# Binding a putative DNA-binding transcriptional regulator

The target is a putative DNA-binding transcriptional regulator from Actinomycetes, possibly a single domain of it.

Target sequence: MPELLTTADAIELDPSAVDDIQARRLFRATGSLGGARPKANVLINGELWLAKFPKPVGWDLMGWEYALNRLGADLGIIVPQARLLKITDINGEDRYIYVARRFDRLQDSRQRIPYISAMTALEASDGDGGDWVDVVEYAREEGADTEQLWKRAMLGVLVGNTDDHLRNHGFLRFGREWGIAPCFDMNPTPDGDTHQLALFGDPSYEPSALVSKDSLSLFGVSEQDAHGWLRTAAPLLERAPERARGYGWMRPAPL

Starting minibinder sequence: SLDGVDIEELIARVKNPDYGIVYPKPSRRVFNVFVFLIDEGEVDREEVRKILKKKYEILKIILERLEKEGVNPKTQELIRKNLKDIEEEFGL

Modelled complex:
Amino acid sequence: MPELLTTADAIELDPSAVDDIQARRLFRATGSLGGARPKANVLINGELWLAKFPKPVGWDLMGWEYALNRLGADLGIIVPQARLLKITDINGEDRYIYVARRFDRLQDSRQRIPYISAMTALEASDGDGGDWVDVVEYAREEGADTEQLWKRAMLGVLVGNTDDHLRNHGFLRFGREWGIAPCFDMNPTPDGDTHQLALFGDPSYEPSALVSKDSLSLFGVSEQDAHGWLRTAAPLLERAPERARGYGWMRPAPL
Amino acid sequence: SLDGVDIEELIARVKNPDYGIVYPKPSRRVFNVFVFLIDEGEVDREEVRKILKKKYEILKIILERLEKEGVNPKTQELIRKNLKDIEEEFGL
């Protein structure tokens, strides 16, 4: 994802402003970036946040990413603090910018918390795919919370986040120990049929695979806890498209 | 609209090729989770039936429109599978 502003160049946004002028200027700057979703480091109340911008044309997932951030939090998934910022595009249409507080910084500070991606931790390369088994085994060896990984794997398969890959998972260093980084980049994938991150070698797994004895043993989740989580999640997921729509998600392409 | 849902807007979104076939796929997986929970004795069948009744009516309206216009054949098939599953499981 192209980065418009470095952490050193981050500019202040006003989260209470209707149609913040600096946010609009950043969005206009994204128009030359092609098909990639651009991002920028910004300041909100003096703290570093990452802003994700919708594509200039076509549909965008900012409402979905925000809705899934909120749903994830409701379901006990550690997620970054996030907001949607509304702006008006060049055609007079409302557009939404997703902003999430950088989780690799101490609160009220720009001081770094060490972070590595699961790709780096497993010494993998782009395009090789991956397997939840490897991610969970690394996390378990480091003493990290593998139940968090089960929750995000299950939410991901339920919403069809098939572009989920090793770079979307990572670890933060808290003192001498590594912990699971907050869940980010959760989105339904249009036209996706197989997962980039497989489960026991199967890139086509369904939610039922994550409640198997082998999966529950791998992630360290009891059957009771998995069933309880699903009992809470299913009604909320049934309403997820309406929640995302309430945030102005999924605008039709202009043309 | 149906119970606060703008059906025409939803139909337009389902027809837009930029959206892909996102909406029906997650809905079917959530259906399968409800059936799993019923089979495990974790939820009441009648309560799930009430939850899914609104979705069933919306999908019927969308399918009828797509069929009449002769568009989005993959989406039509996914909706037909969802409707059939709900009808067979809950007697709708």

All structures and effects on binding described here are computational predictions, not laboratory measurements.

## R29N

The binder's R29, in helix 2, hydrogen-bonds to the backbone of target V157, lies against V157 and P207, and forms a salt bridge with E206. Once R29N is introduced, the predicted interaction strengthens, and this candidate becomes the best design so far.

N29 gives up the salt bridge but hydrogen-bonds to the target backbone at both V157 and L158. A short amide may fit this stretch of main chain well. Binder L10 and R13 also settle against target R245, so the gain need not be local.

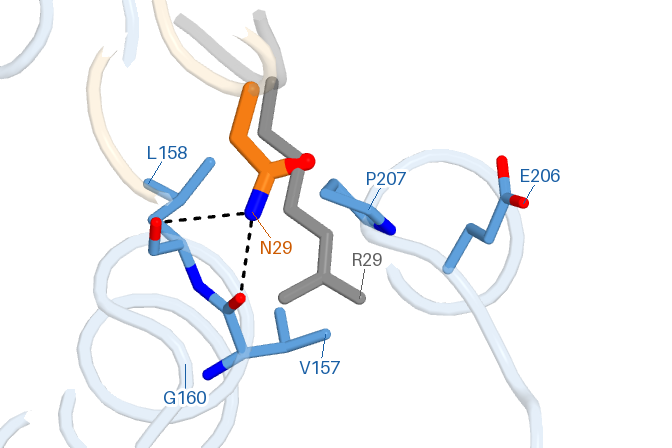
R29N near target V157, L158, E206 and P207, with the old side chain gray, the new one orange and target residues blue. Throughout, dashed lines are the polar contacts of just the one model drawn; a bond that most other predictions lack is treated as absent in the text.

## N29R + L52K

Binder N29 holds the target backbone at V157 and L158, while L52, in helix 3, only grazes target E238. It seems that N29R + L52K is highly unfavorable to predicted binding, and the pair is dropped.

The model finds no reliable arrangement for the complex, so there are no new contacts to read. Because the starting design accommodates R29, suspicion falls on L52K, which may put a charge where the binder's own fold needs a hydrophobic group.

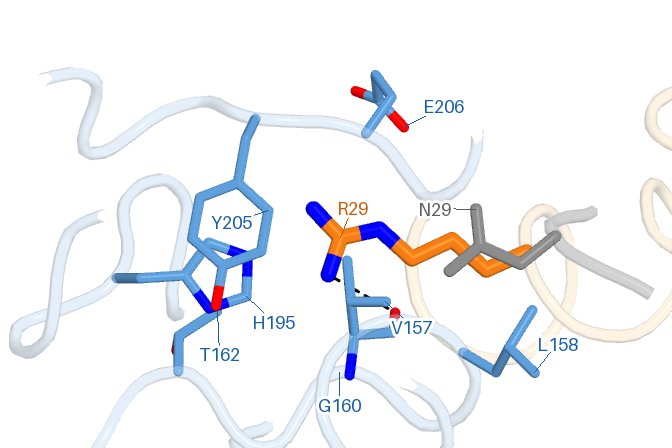
N29R near target V157, L158 and E206.

## Y23F + F36H

In binder helix 2, Y23 brushes target L255, and F36 rests on V211 and H227. The Y23F + F36H variant shows reduced binding in the prediction and is set aside.

F23 reaches target W64, P188 and L255, while H36 stays on V211 and hydrogen-bonds to H227. A smaller, more polar ring at 36 may cover that patch less well, but the lost hydroxyl at 23 could also matter.

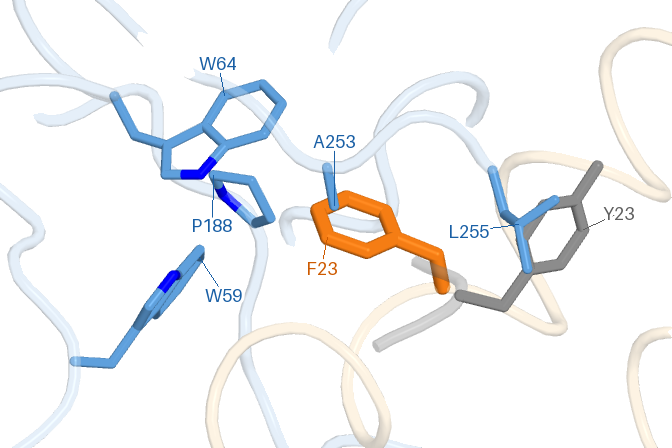
Y23F near target W64, P188 and L255.

## D18K + N29R

Binder D18, in helix 2, lies at the fringe of target G58, W59 and R251, and N29 bonds to the backbone of V157 and L158. Once D18K + N29R is introduced, the modelled interaction remains essentially unaltered, and neither edit is kept.

K18 stays peripheral. R29 recovers the salt bridge with target E206 but loses the bond to L158, and binder K25 pairs with target D193. These gains and losses may roughly cancel.

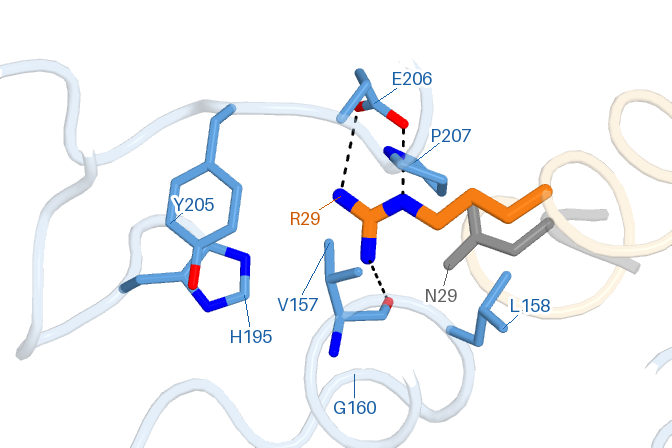
N29R near target V157, L158, E206 and P207.

## K55R

Binder K55, in helix 3, leans on target E238 and forms a salt bridge with it. It seems that K55R is inconsequential for predicted binding, so lysine stays.

R55 preserves the salt bridge, though not the close packing. Either positive side chain appears able to serve this glutamate.

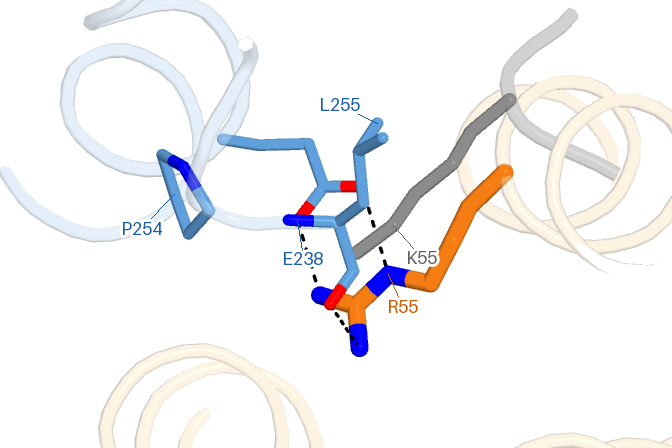
K55R near target E238.

## G20M + V33L

In binder helix 2, G20 scarcely meets target W59, and V33 sits on L230. The G20M + V33L variant shows about the same computed binding and is not adopted.

M20 reaches target P254, and L33 spreads over L158, L230 and A234. The larger side chains evidently find room, but their extra hydrophobic contact brings no net benefit.

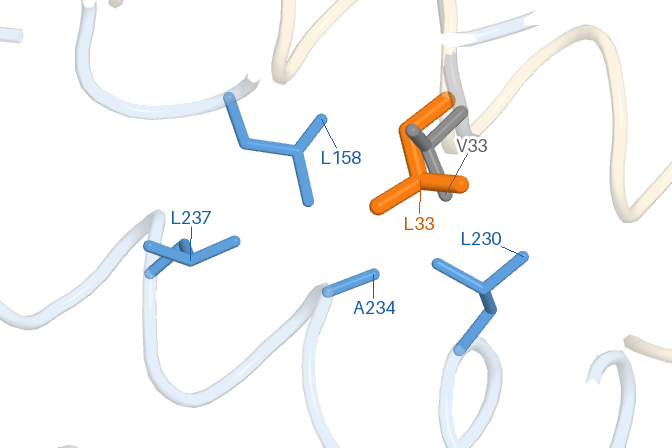
V33L near target L158, L230 and A234.

## K81E

Binder K81, in helix 4, has no lasting contact with the target. Once K81E is introduced, the predicted interaction weakens, and the edit is discarded.

E81 makes no lasting contact either. Binder L10 and R13 lose their packing on target R245, and binder E40 lies near the like charge of target E223. The charge reversal may act through the binder's fold or overall charge; local contacts offer no explanation.

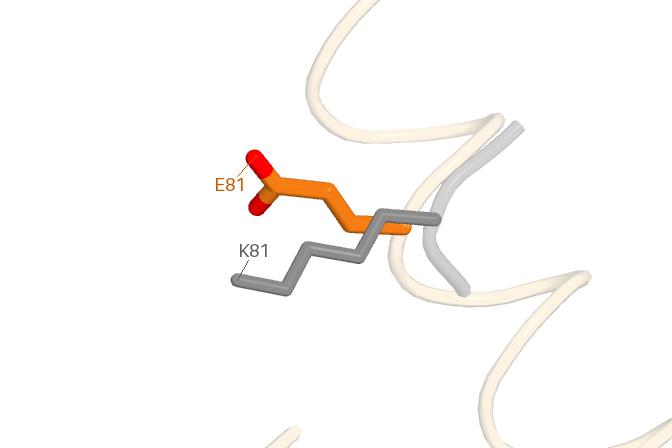
K81E, with no target residue near enough to be drawn.

## V30I

Binder V30, in helix 2, nestles against target A234, L237 and E238. It seems that V30I, placed in the best design so far, is unfavorable to modelled binding, so valine is retained.

I30 keeps L237 but loses A234 and E238. The site is probably already snug, so that even one added carbon changes how the helix seats against the target.

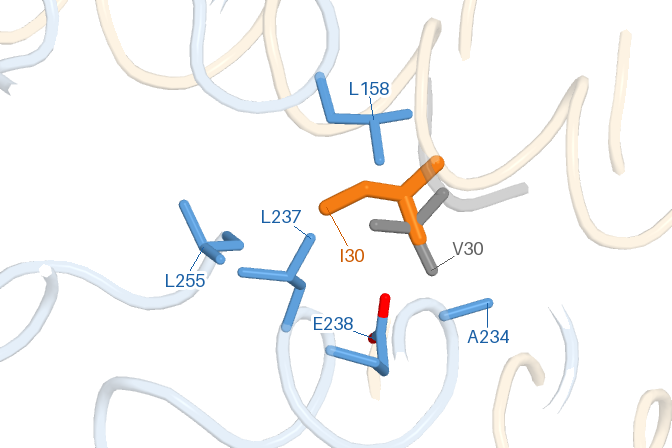
V30I near target A234, L237 and E238.

## N29M + E42I

Binder N29 bonds to the target backbone at V157 and L158. E42, in the loop after helix 2, hydrogen-bonds to target H227 and forms a salt bridge with R231. The N29M + E42I variant shows lower predicted binding and is not carried forward.

The binder shifts, placing M29 against target W64, V159 and P241, and I42 against H227, L230 and R231. Neither new side chain can replace the lost polar bonds, which may help fix the binder's position. How much each edit costs is unresolved.

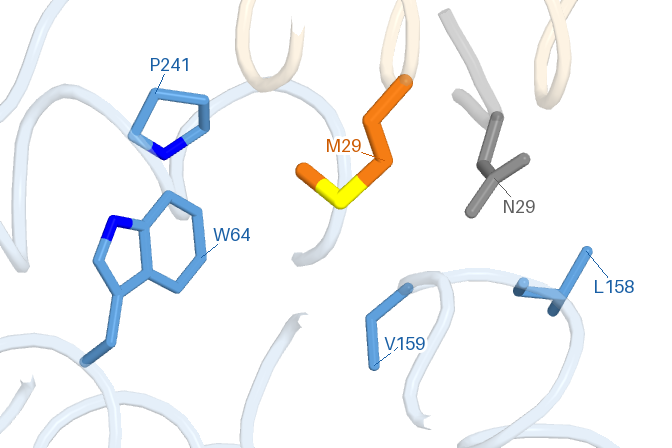
N29M near target W64, V159 and P241, with the previous binder laid onto the new pose.

## Y19V + K55Q

Binder Y19, in helix 2, lies against target R251, and K55 pairs with E238. Once Y19V + K55Q is introduced, the computed interaction weakens sharply, and both edits are abandoned.

The binder moves, with V19 meeting target W59 and Q55 hardly reaching E238. Removing a broad aromatic ring and a salt bridge together plausibly loosens separate anchors, although the loss cannot be assigned to either alone.

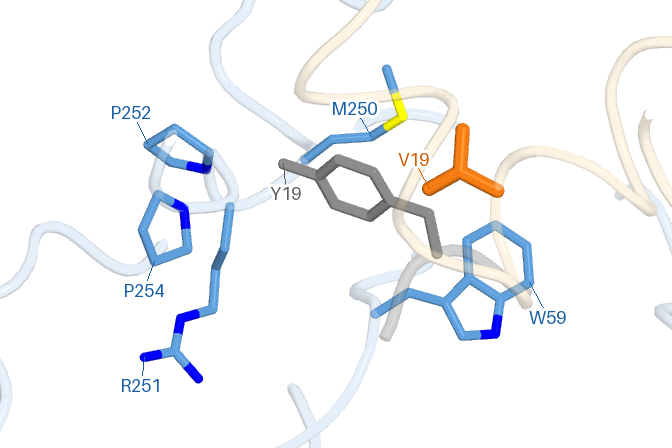
Y19V near target W59, R251 and P252.

## F34Y

Binder F34, in helix 2, covers target A234 and P235. It seems that F34Y is unfavorable to predicted binding, and phenylalanine remains.

Y34 holds on to A234 but loses P235. Its hydroxyl finds no hydrogen-bond partner on the target and may push the ring away from this nonpolar surface.

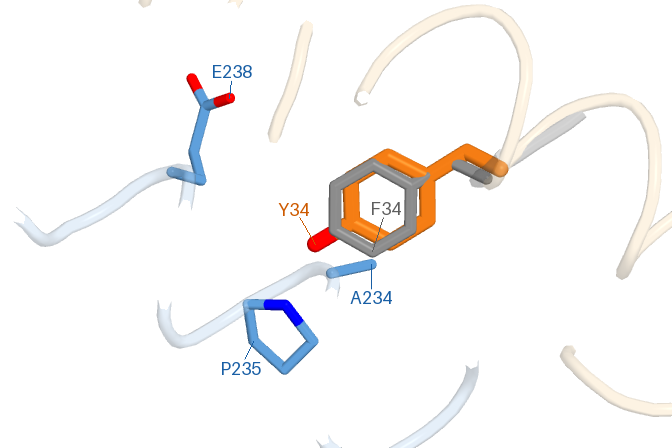
F34Y near target A234, P235 and E238.

## G20D + K25A

In binder helix 2, G20 skims target W59, and K25 lightly touches T162 and D193. The G20D + K25A variant shows reduced binding in the model and is left behind.

A25 contacts target V159, while D20 sits near the like charge of target D191. Both edits make the binder more negative beside an acidic target loop, so repulsion is a plausible cause. Binder N29 also loses its bond to target L158.

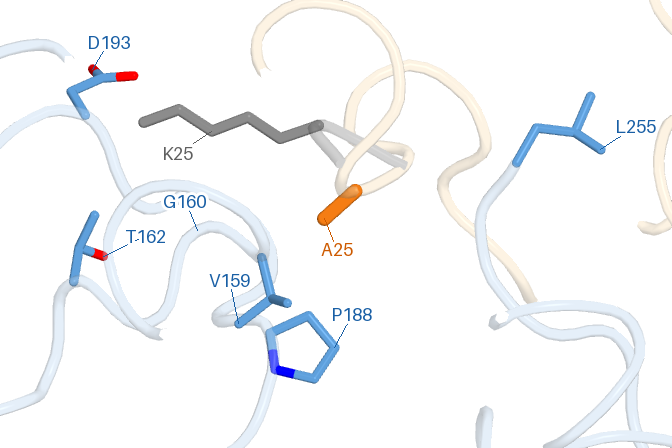
K25A near target V159, T162 and D193.

## V43S

Binder V43, in the loop after helix 2, packs against target R231. Once V43S is introduced, the predicted interaction weakens, so valine is kept.

S43 is almost out of reach of R231. Arginine has a hydrocarbon stem below its charged tip, and valine probably covers it better than a small, polar serine can.

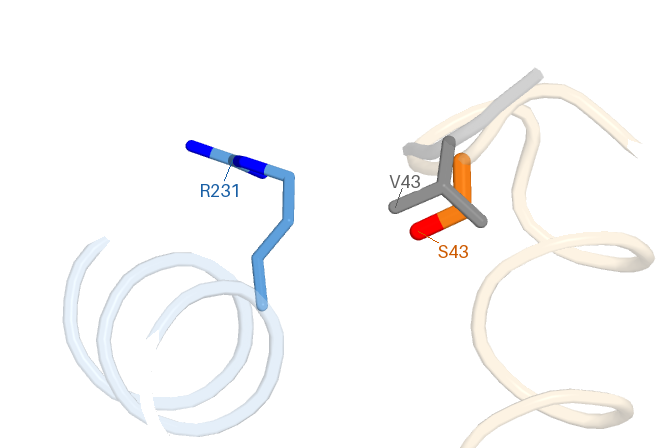
V43S near target R231.

## P24V + N29R

Binder P24, in helix 2, has no steady target contact, and N29 bonds to the target backbone at V157 and L158. It seems that P24V + N29R is favorable to predicted binding, and this candidate becomes the best design so far.

V24 makes no steady contact either, yet the binder repositions. R29 bonds to the backbone of target V157, rests on L158 and pairs with E206. Near the binder's N-terminus, V5 meets target E242, E9 forms a salt bridge with R245, and R13 lies against W249.

Restoring R29 brought no gain in the earlier pairings, which points toward P24V. Proline cannot donate a backbone hydrogen bond, so replacing it may let helix 2 adopt a shape that seats its neighbors better.

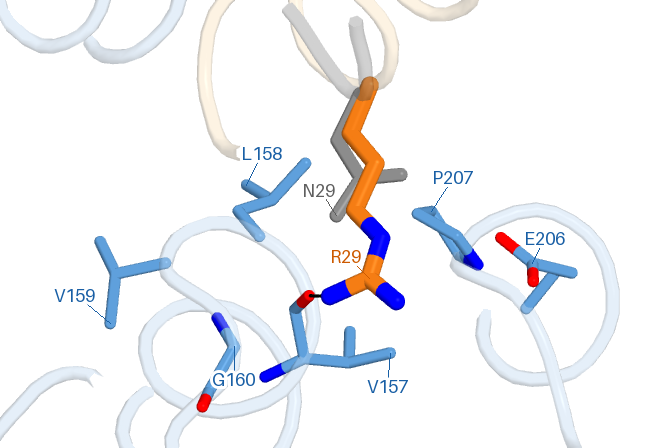
N29R near target V157, L158 and E206.

## D18K

In the repositioned binder, D18 rests on target P190, close to the like charge of D191. The D18K variant shows essentially unchanged predicted binding and is not retained.

K18 removes that repulsion but only brushes P190 and forms no salt bridge with D191. Lost packing may offset the relief, or solvent may screen charges at this edge.

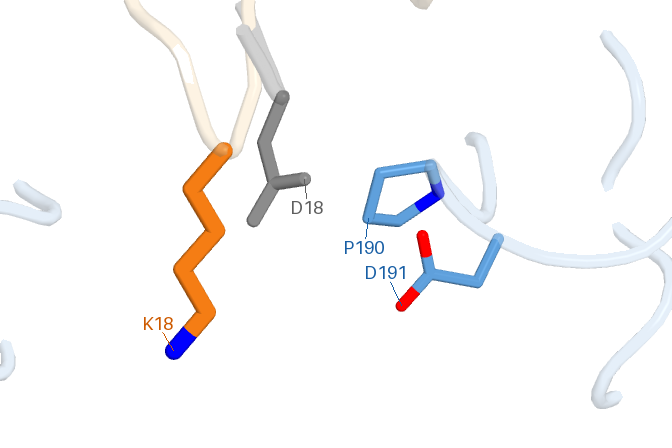
D18K near target P190 and D191.

## The resulting design

The best design overall comes from the P24V + N29R candidate: SLDGVDIEELIARVKNPDYGIVYVKPSRRVFNVFVFLIDEGEVDREEVRKILKKKYEILKIILERLEKEGVNPKTQELIRKNLKDIEEEFGL

Its interface is modelled with confidence, and its predicted binding is far better than that of the starting design. Since N29R reverses R29N, the only net edit is P24V. That comparison isolates the gain to a position with no steady target contact.

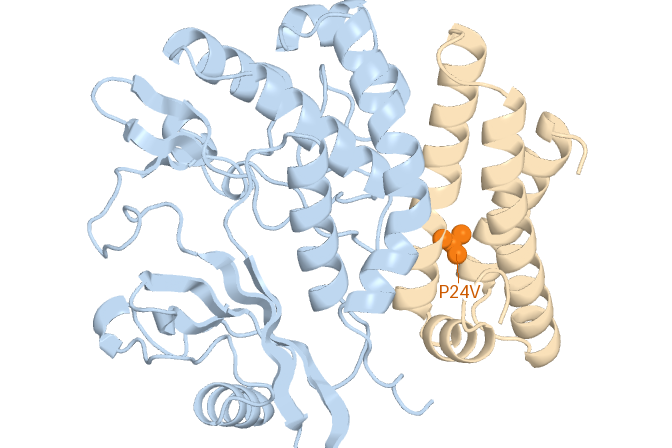
The whole final complex, with the target pale blue, the binder pale orange and the side chain that differs from the start as orange spheres.

## What this target wants from a binder

The predictions favor an interface carried by binder helix 2, with valine rather than proline at 24. Its nonpolar side chains need to fit closely: V30 against target A234, L237 and E238, F34 over A234 and P235, and V33 and L37 on L230. In the following loop, hydrophobic V43 suits target R231. Y19 on target W59, Y23 by P241 and E242, and F36 on V211 and H227 are worth keeping, as is E42 beside H227, although the evidence for each comes from paired edits.

Binder position 29 appears to need a hydrogen-bond donor for the backbone of target V157. Asparagine does better alongside P24, while arginine, which also reaches target E206, serves in the final design. At binder position 55, either lysine or arginine can pair with target E238. Helix 1 adds contacts with target R245 and W249, and binder position 18 tolerates either charge.

The predictions disfavor extra bulk at binder position 30, a hydroxyl on the ring at 34 and serine at 43. Less certainly, they argue against lysine at 52 and added negative charge facing target D191 and D193. Positions away from the interface also deserve care, since K81E lowers predicted binding without steadily touching the target.